# Recognition of a NUDIX hydrolase by a helical minibinder

The surface that this minibinder covers on its target, a NUDIX hydrolase from Verrucomicrobiota, consists mostly of loops. One side is rich in arginine and lysine, and the other presents a histidine, a proline and a glutamate near a small nonpolar patch.

Target sequence: MSSEDPIRYKANVAAILRNARGRILVCERLGVDGAWQFPQGGIDDGETPEQALVREVWEEIGVSARDFKIIEKRGPYRYLYGNGRIKRGWHGKEQSYFLCDYTGLDAEIHVDTEHPEFQAFRWIAPVDFRLSWLPEMKRAVYRAVLADFFRIKI

Starting binder, 88 residues: MAKEIVREFIESLLEMARNNGLDDIDEVRNFYRDYMKRFKKHSKHGHHKREERIMKRAYGFALRYIDGEFDANELISILEELLEILRQ

The two are predicted to dock like this:
């Protein structure tokens, strides 16, 4: 692959759900104990980022659009796949992060969905987020996201 | 049987990985859904939790591969290990 090929980032959205106590929702990836992250997913052809967010939150954690409100959108945040990997012509991801206030019941959140991507969820204080939960390729993005949304330096 | 369904699932993922056929997340998600439905029909209440966990692990690693976390050879090695664990 020539070094002159354009870098291509696949468009993606991520949800930071915040409850009334100021805690944020993190989800443990299916099959990987200790791999906590925010729900996220690709933007399909013809979707706005907001439409993709609503769809991905429903698909991954069963949360209805009626139960959260988008407060703030930041991005894009970009990362390359590790070791120079290219996947389906994409060199990495370009993510828009959405801070959302969750107004539903905790009992209505579930990860046992039709196409599960997570095996558990937790509410944490933002200061308790640990970058070591993530693959190396995602850590710079999450560091920036935590600083931008919560003024947390990690 | 429930164990054989899990073996078929993992062997199919292996075949796809070896042939560069694991690149469509929706196809893999639908594949998992169909196999899990078959698994649930053939598993008696409260039985086969170990096999279910192995199938979920294989699916999770396939999702991580699609997400760009490692290459096909790494996925193949992981799936072969899961088949060995399933046999035990």
């Amino acid at each position: 692959m020539s070094s002159e090929d354009p870098i291509r980032y696949k468009a993606n959205v991520a949800a930071i759900l915040r409850n009334a106590r100021g805690r944020i929702l993190v989800c443990e990836r299916l099959g990987v104990d200790g791999a906590w992250q925010f729900p996220q997913g690709g933007i399909d052809d013809g979707e706005t980022p907001e439409q993709a967010l609503v769809r991905e939150v429903w698909e991954e954690i069963g949360v209805s659009a009626r139960d959260f409100k988008i407060i703030e959108k930041r991005g894009p945040y970009r990362y390359l796949y590790g070791n120079g990997r290219i996947k389906r012509g994409w060199h990495g991801k370009e993510q828009s992060y959405f801070l959302c206030d969750y107004t539903g019941l905790d009992a209505e959140i579930h990860v046992d969905t039709e196409h599960p991507e997570f095996q558990a969820f937790r509410w944490i204080a933002p200061v308790d987020f640990r970058l070591s939960w993530l693959p190396e390729m995602k850590r710079a993005v999450y560091r920036a996201v935590l600083a931008d949304f919560f003024r947390i330096k990690i | 049987m429930a164990k054989e369904i899990v073996r078929e699932f993992i062997e199919s993922l292996l075949e796809m990985a070896r042939n560069n056929g694991l690149d469509d997340i929706d196809e893999v998600r639908n594949f998992y859904r169909d196999y899990m439905k078959r698994f649930k029909k053939h598993s008696k209440h409260g039985h086969h939790k170990r096999e279910e966990r192995i199938m979920k692990r294989a699916y999770g690693f396939a999702l991580r591969y699609i997400d760009g976390e490692f290459d096909a050879n790494e996925l193949i090695s992981i799936l072969e290990e899961l088949l060995e664990i399933l046999r035990q």

In the starting design, helix 2 of the binder meets the target's H115–E117 loop, while helix 3 crosses the target's L30–V32 patch. Binder D67, at the end of helix 3, forms salt bridges with target R29, K93 and K138. In the following loop, binder E69 also pairs with target R29.

All structures and binding effects described here come from computation rather than measurement. Each variant is made from, and compared with, the baseline, meaning the best design so far. Edits always refer to the binder.

## The flanks of helices 2 and 3

F61Y, in helix 3, is computed to be favorable and enters the baseline. The phenylalanine only grazes target G31, and the tyrosine has no persistent target contact at this stage, so the contacts do not explain the gain.

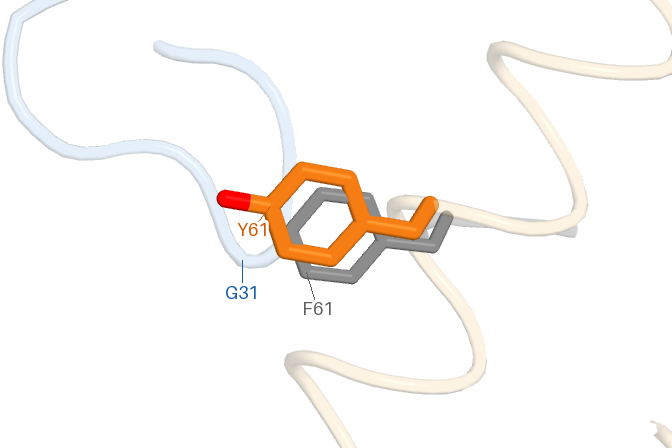
F61Y beside target G31, with the old side chain in gray, the new one in orange and the target in blue. The close-ups each come from a single predicted structure, whose polar contacts are dashed; the text goes by what most predictions agree on, which may be fewer bonds.

I25T, in helix 2, is predicted to destabilize the complex and is dropped. Either side chain makes only marginal contact with target E117, but binder E69 loses its backbone hydrogen bond to target R85. Threonine is smaller, more polar and less suited to a helix, so the effect may travel through the binder's own packing.

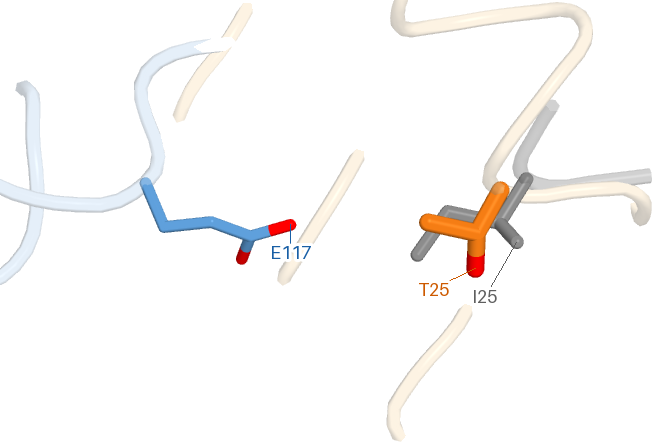
I25T next to target E117.

R33L+D67E is computed to be strongly unfavorable and is discarded. In the baseline, R33 on helix 2 forms a salt bridge with target E114 and a hydrogen bond with target H115, while D67 engages the target's basic cluster. The variant cannot be placed reliably on the target. Leucine gives up arginine's polar interactions, and glutamate holds its charge farther out than aspartate does. Either could be responsible.

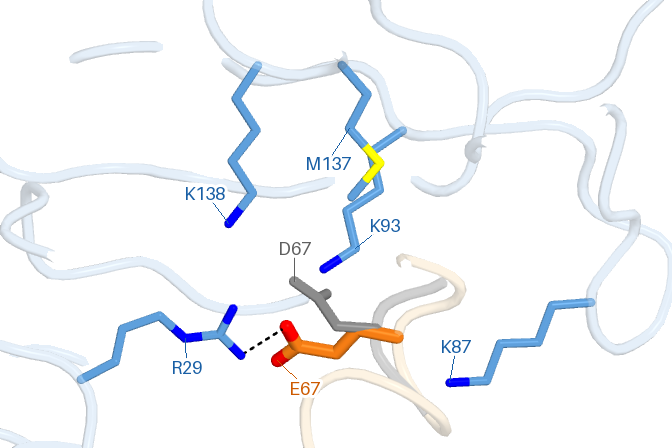
D67E among target R29, K87, K93, M137 and K138.

R29Y+Y65H is predicted to stabilize the complex, and both edits are kept. On helix 2, tyrosine replaces the salt bridge to target E117 with a hydrogen bond and lies against both target H115 and E117. On helix 3, histidine retains the backbone hydrogen bond to target K87 and adds further hydrogen bonding to it.

Elsewhere, binder Y59 gains contact with target P116, and binder F70 a backbone hydrogen bond to target K87. Binder N30, R33 and R57 lose interactions with target H115, E114 and G31, respectively. The new ring packing and hydrogen bonds appear to outweigh these losses, though neither edit can be credited alone.

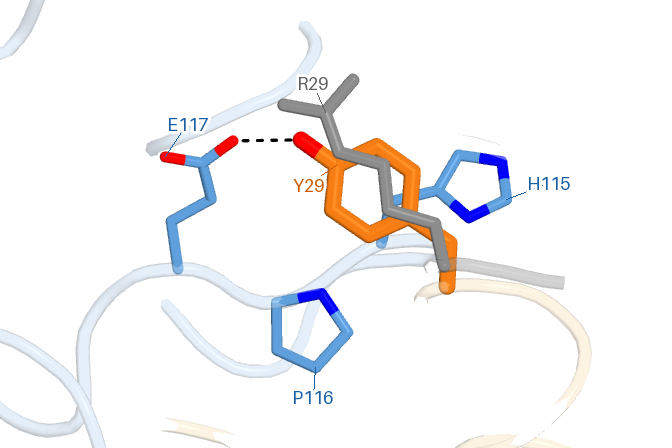
Binder R29Y against target H115, P116 and E117.

## Helix 3, its adjoining loop and the basic cluster

G60V+F70Y is predicted to destabilize the complex severely, leaving the baseline unchanged. G60 in helix 3 sits just within reach of target L30, and the loop residue F70 has a backbone hydrogen bond to target K87. No dependable bound arrangement emerges for the variant. A branched valine may crowd the target where glycine allows a close approach, but the tyrosine could also contribute.

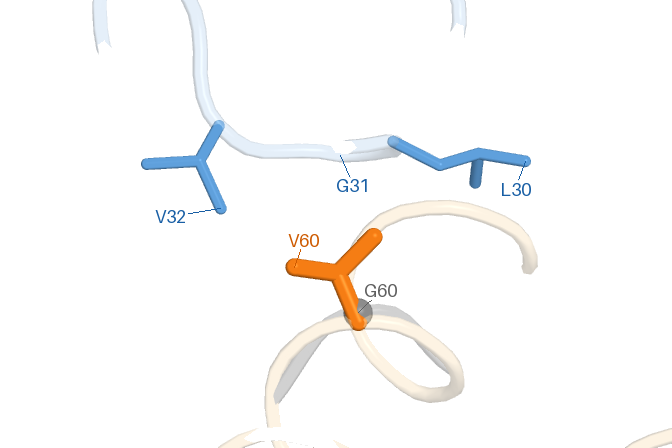
G60V overlaid on the baseline pose, near target L30, G31 and V32.

The loop edit E69D is computed to be unfavorable and is not retained. Aspartate preserves the salt bridge to target R29, the backbone hydrogen bond to target R85 and contact with target M137, but no longer reaches target P135. Binder D67 gains hydrogen bonds to target Q40 and K93, apparently without making up the difference. The extra methylene of glutamate seems to supply useful packing.

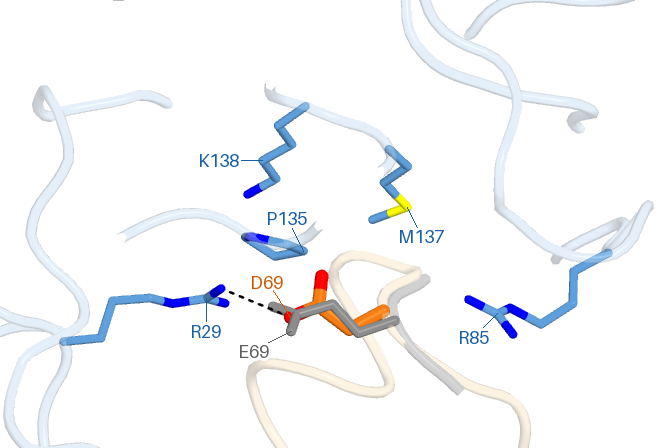
E69D with target R29, R85, P135, M137 and K138.

For L63A+D67S, both in helix 3, the computed effect is strongly unfavorable, and the pair is set aside. Baseline L63 lightly contacts target P116 and E117, and D67 pairs with target R29, K93 and K138. The variant's binding position is uncertain. Neutral serine cannot form those salt bridges, and alanine removes nonpolar bulk, so both edits may carry a cost.

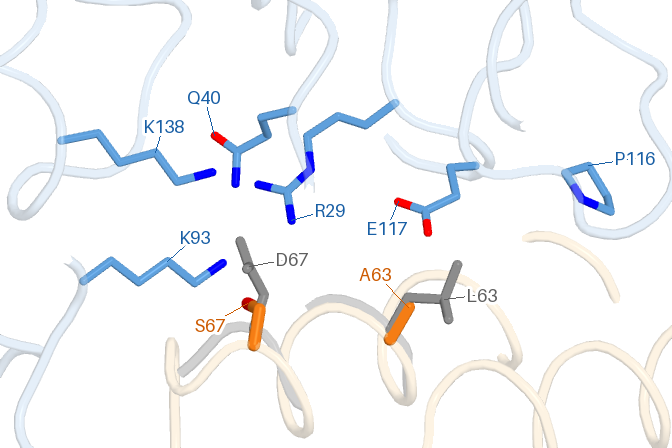
L63A+D67S superimposed on the baseline pose, with target R29, K93, P116, E117 and K138.

E69R is predicted to destabilize the complex greatly and is rejected. The loop glutamate pairs with target R29 and rests against target P135 and M137, whereas the arginine variant has no well-defined docking. A long cation facing a basic surface probably turns attraction into repulsion. Together with E69D, this suggests that both charge and length matter here.

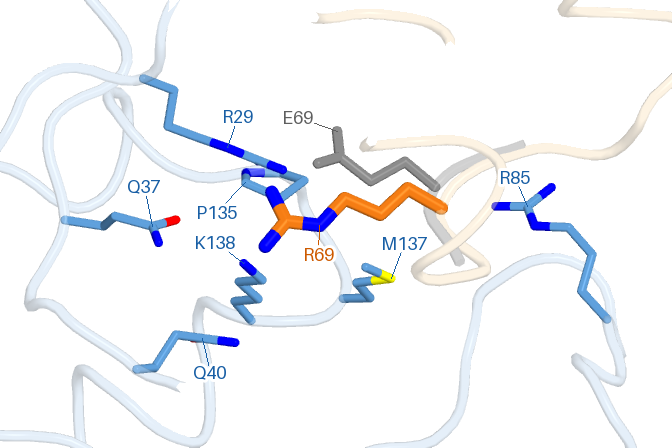
E69R placed on the baseline pose, near target R29, R85, P135, M137 and K138.

Y32F+R33Y+D67V+E69Y is computed to be highly unfavorable, so the baseline stands. Before the edits, helix 2 residue Y32 leans on target P116, and R33 only skims target E114 and H115. Afterward, no trustworthy complex is modelled. Removing the acids at 67 and 69 from the target's basic cluster is a plausible cause, but cannot be separated from the helix 2 changes.

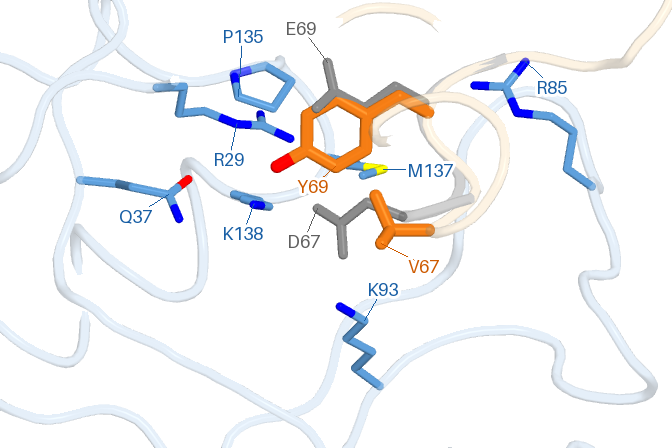
D67V+E69Y overlaid on the baseline pose, facing target R29, R85, K93, M137 and K138.

R64V, in helix 3, is predicted to stabilize the complex and is carried forward. The arginine lies against target V32 and R29, bringing two positive charges together. Valine makes only light contact with either, and binder E69 gains a salt bridge to target K138. Relief of repulsion appears to be worth more than the packing surrendered.

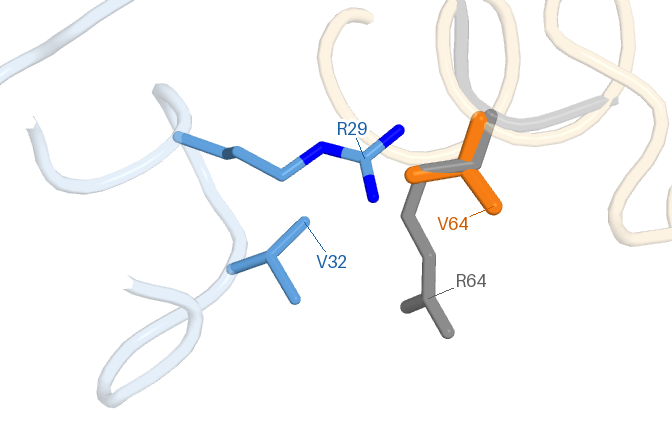
R64V beside target R29 and V32.

## The rim and the supporting helices

M16I+F70I is computed to be favorable and joins the baseline. Position 16, in helix 1, has no lasting target contact with either side chain. Loop position 70 exchanges its backbone hydrogen bond to target K87 for a glancing contact with target R85. Binder D23 now forms a salt bridge with target K87, while binder Y29 loses its packing against target E117. A rearrangement around the lysine may explain the gain, with each edit's share unknown.

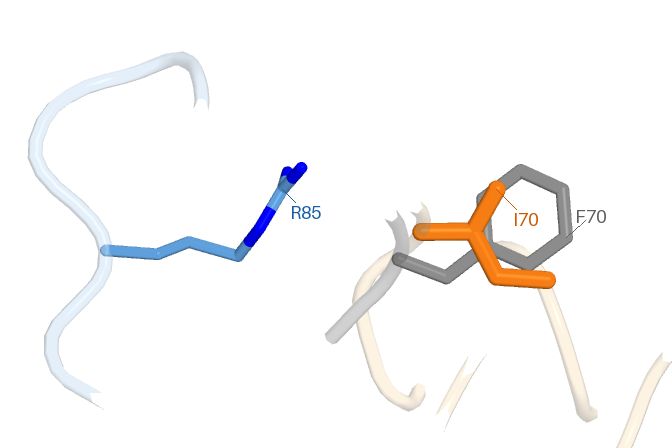
F70I near target R85.

D26M+F31M+R38A+I66L is predicted to stabilize the complex, and all four edits are adopted. On helix 2, M26 settles against target H115, where aspartate had no consistent partner. On helix 3, L66 gains a backbone hydrogen bond to target K87, where isoleucine only brushed target K87 and R88. Positions 31 and 38 in helix 2 remain without sustained target contact. Both new interactions may help, as may changes within the binder.

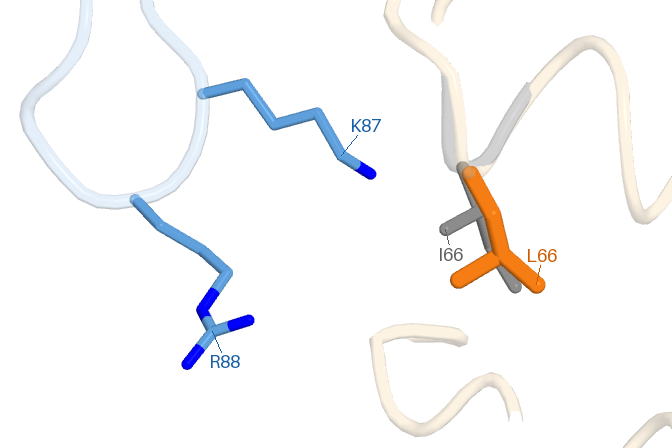
I66L alongside target K87 and R88.

A72D, in helix 4, is computed to be roughly neutral and is not kept. Neither residue engages the target, although binder E69 picks up packing against target K138. Negative charge seems to offer little without a partner in reach.

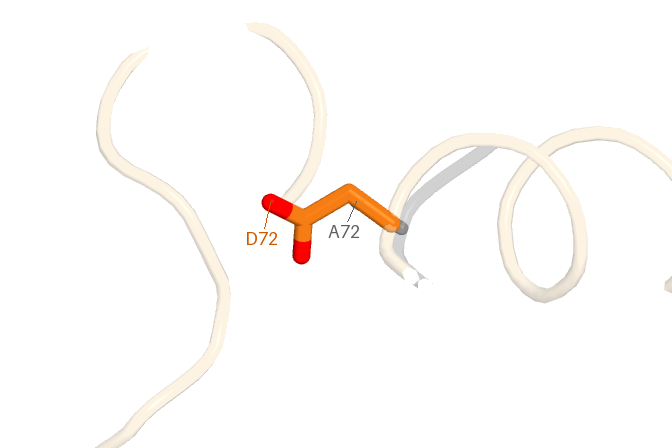
A72D, with no target residue close enough to be drawn.

## Helix 3 along the L30–V32 patch

K56S+R57K+L66M+D67S is computed to be unfavorable and is dropped. Serine 56 loosens contact with target L30, lysine 57 maintains contact with target G31, and methionine 66 loses the backbone hydrogen bond to target K87. Serine 67 trades the salt bridges for faint contacts with target R29, Y81 and K93. These losses probably outweigh a new contact between binder Y32 and target L30. A bound arrangement survives, so D67S does not invariably abolish the modelled complex.

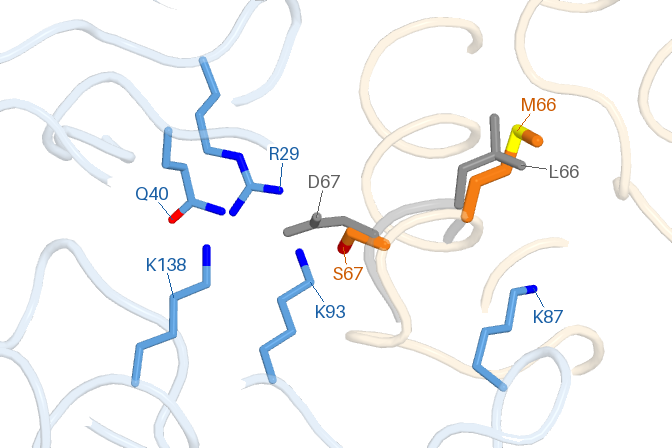
L66M+D67S with target R29, Q40, K87, K93 and K138.

K56Y+V64R is predicted to destabilize the complex sharply and is discarded. Tyrosine contacts target L30, as lysine does. Arginine again brings its charge close to target R29, and binder M26 loses contact with target H115. Renewed repulsion agrees with the R64V result, but the size of the loss may also reflect the bulky tyrosine.

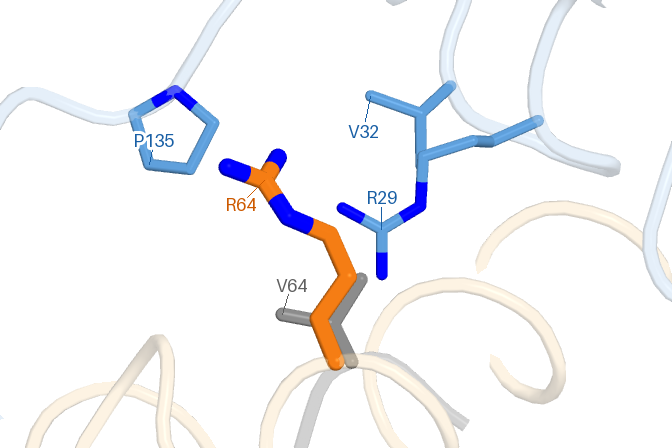
V64R near target R29, V32 and P135.

R57K leaves predicted stability about the same, and arginine stays. Lysine keeps the charge but contacts target G31 more lightly, while binder E69 gains packing against target K138.

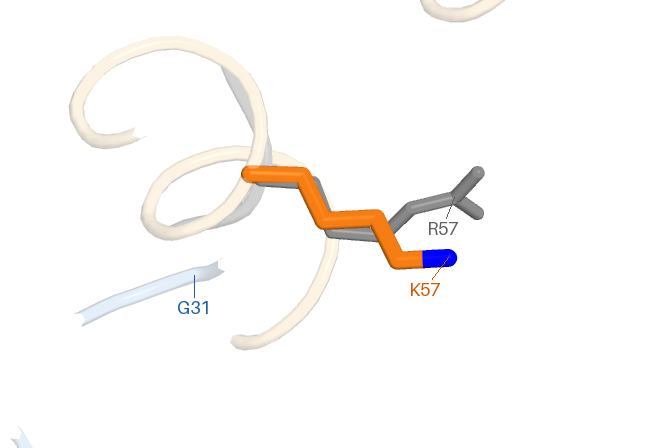
R57K next to target G31.

R57M is also computed to be essentially neutral and is not adopted. Methionine rests on target G31 as arginine does, suggesting that this contact needs no positive charge.

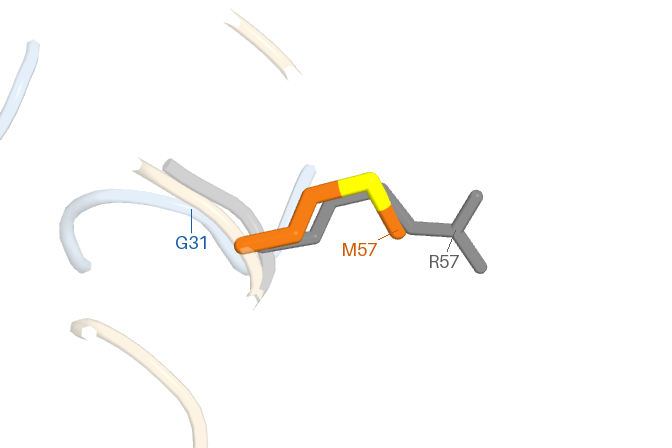
R57M next to target G31.

## Helix 2 and the H115–E117 loop

M26Q+Y29F makes little computed difference, so the baseline is retained. Glutamine replaces packing against target H115 with a hydrogen bond. Phenylalanine loses the hydrogen bond to target E117 but lies against both that residue and target H115. Binder D23 and E69 also gain packing against target R88 and K138, respectively. Polar and nonpolar contacts may be compensating for one another.

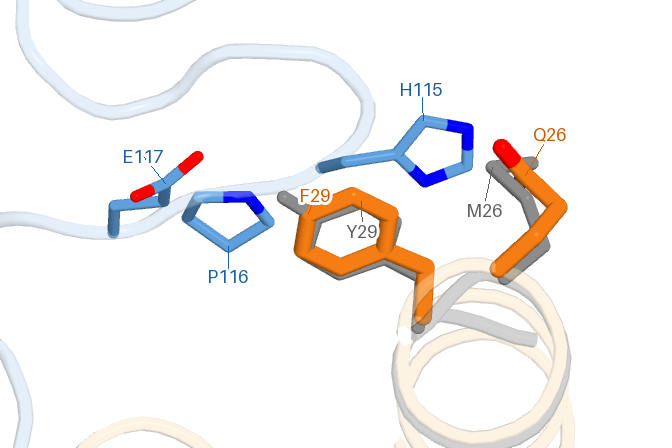
M26Q+Y29F against target H115, P116 and E117.

## The interface as a whole

The best design is the baseline established by D26M+F31M+R38A+I66L, which also carries M16I, R29Y, F61Y, R64V, Y65H and F70I. It is computed to be far more favorable than the start, and its interface is predicted with confidence.

Final sequence: MAKEIVREFIESLLEIARNNGLDDIMEVYNMYRDYMKAFKKHSKHGHHKREERIMKRAYGYALVHLDGEIDANELISILEELLEILRQ

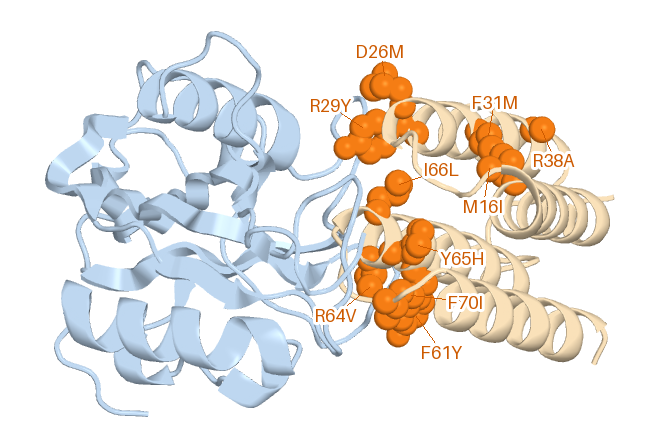
The final complex, with the target in pale blue, the binder in pale orange and side chains that differ from the start as orange spheres.

The predictions favor two well-placed acids facing the basic cluster. Aspartate at binder position 67 pairs with target R29, K93 and K138. Every variant that replaces it fares worse, although none changes it alone. Glutamate at 69 pairs with target R29 and K138, contacts target M137, and is preferred to both aspartate and arginine. Around them, binder H65 and L66 make backbone hydrogen bonds to target K87, binder G68 and E69 do so to target R85, and binder E74 adds a salt bridge to that arginine.

Over the other loops, the favored design uses largely aromatic and aliphatic side chains. Binder M26, Y29, Y32, Y59 and L63 cover target H115–E117, while binder K56, R57, Y59 and Y61 cover target L30–V32. Binder position 57 tolerates lysine or methionine, and positions 26 and 29 accept glutamine and phenylalanine together.

Near target R29, the predictions favor an uncharged residue such as valine at binder position 64, and argue against arginine at either 64 or 69. They also prefer isoleucine to threonine at 25 and, more tentatively, discourage added bulk at binder G60.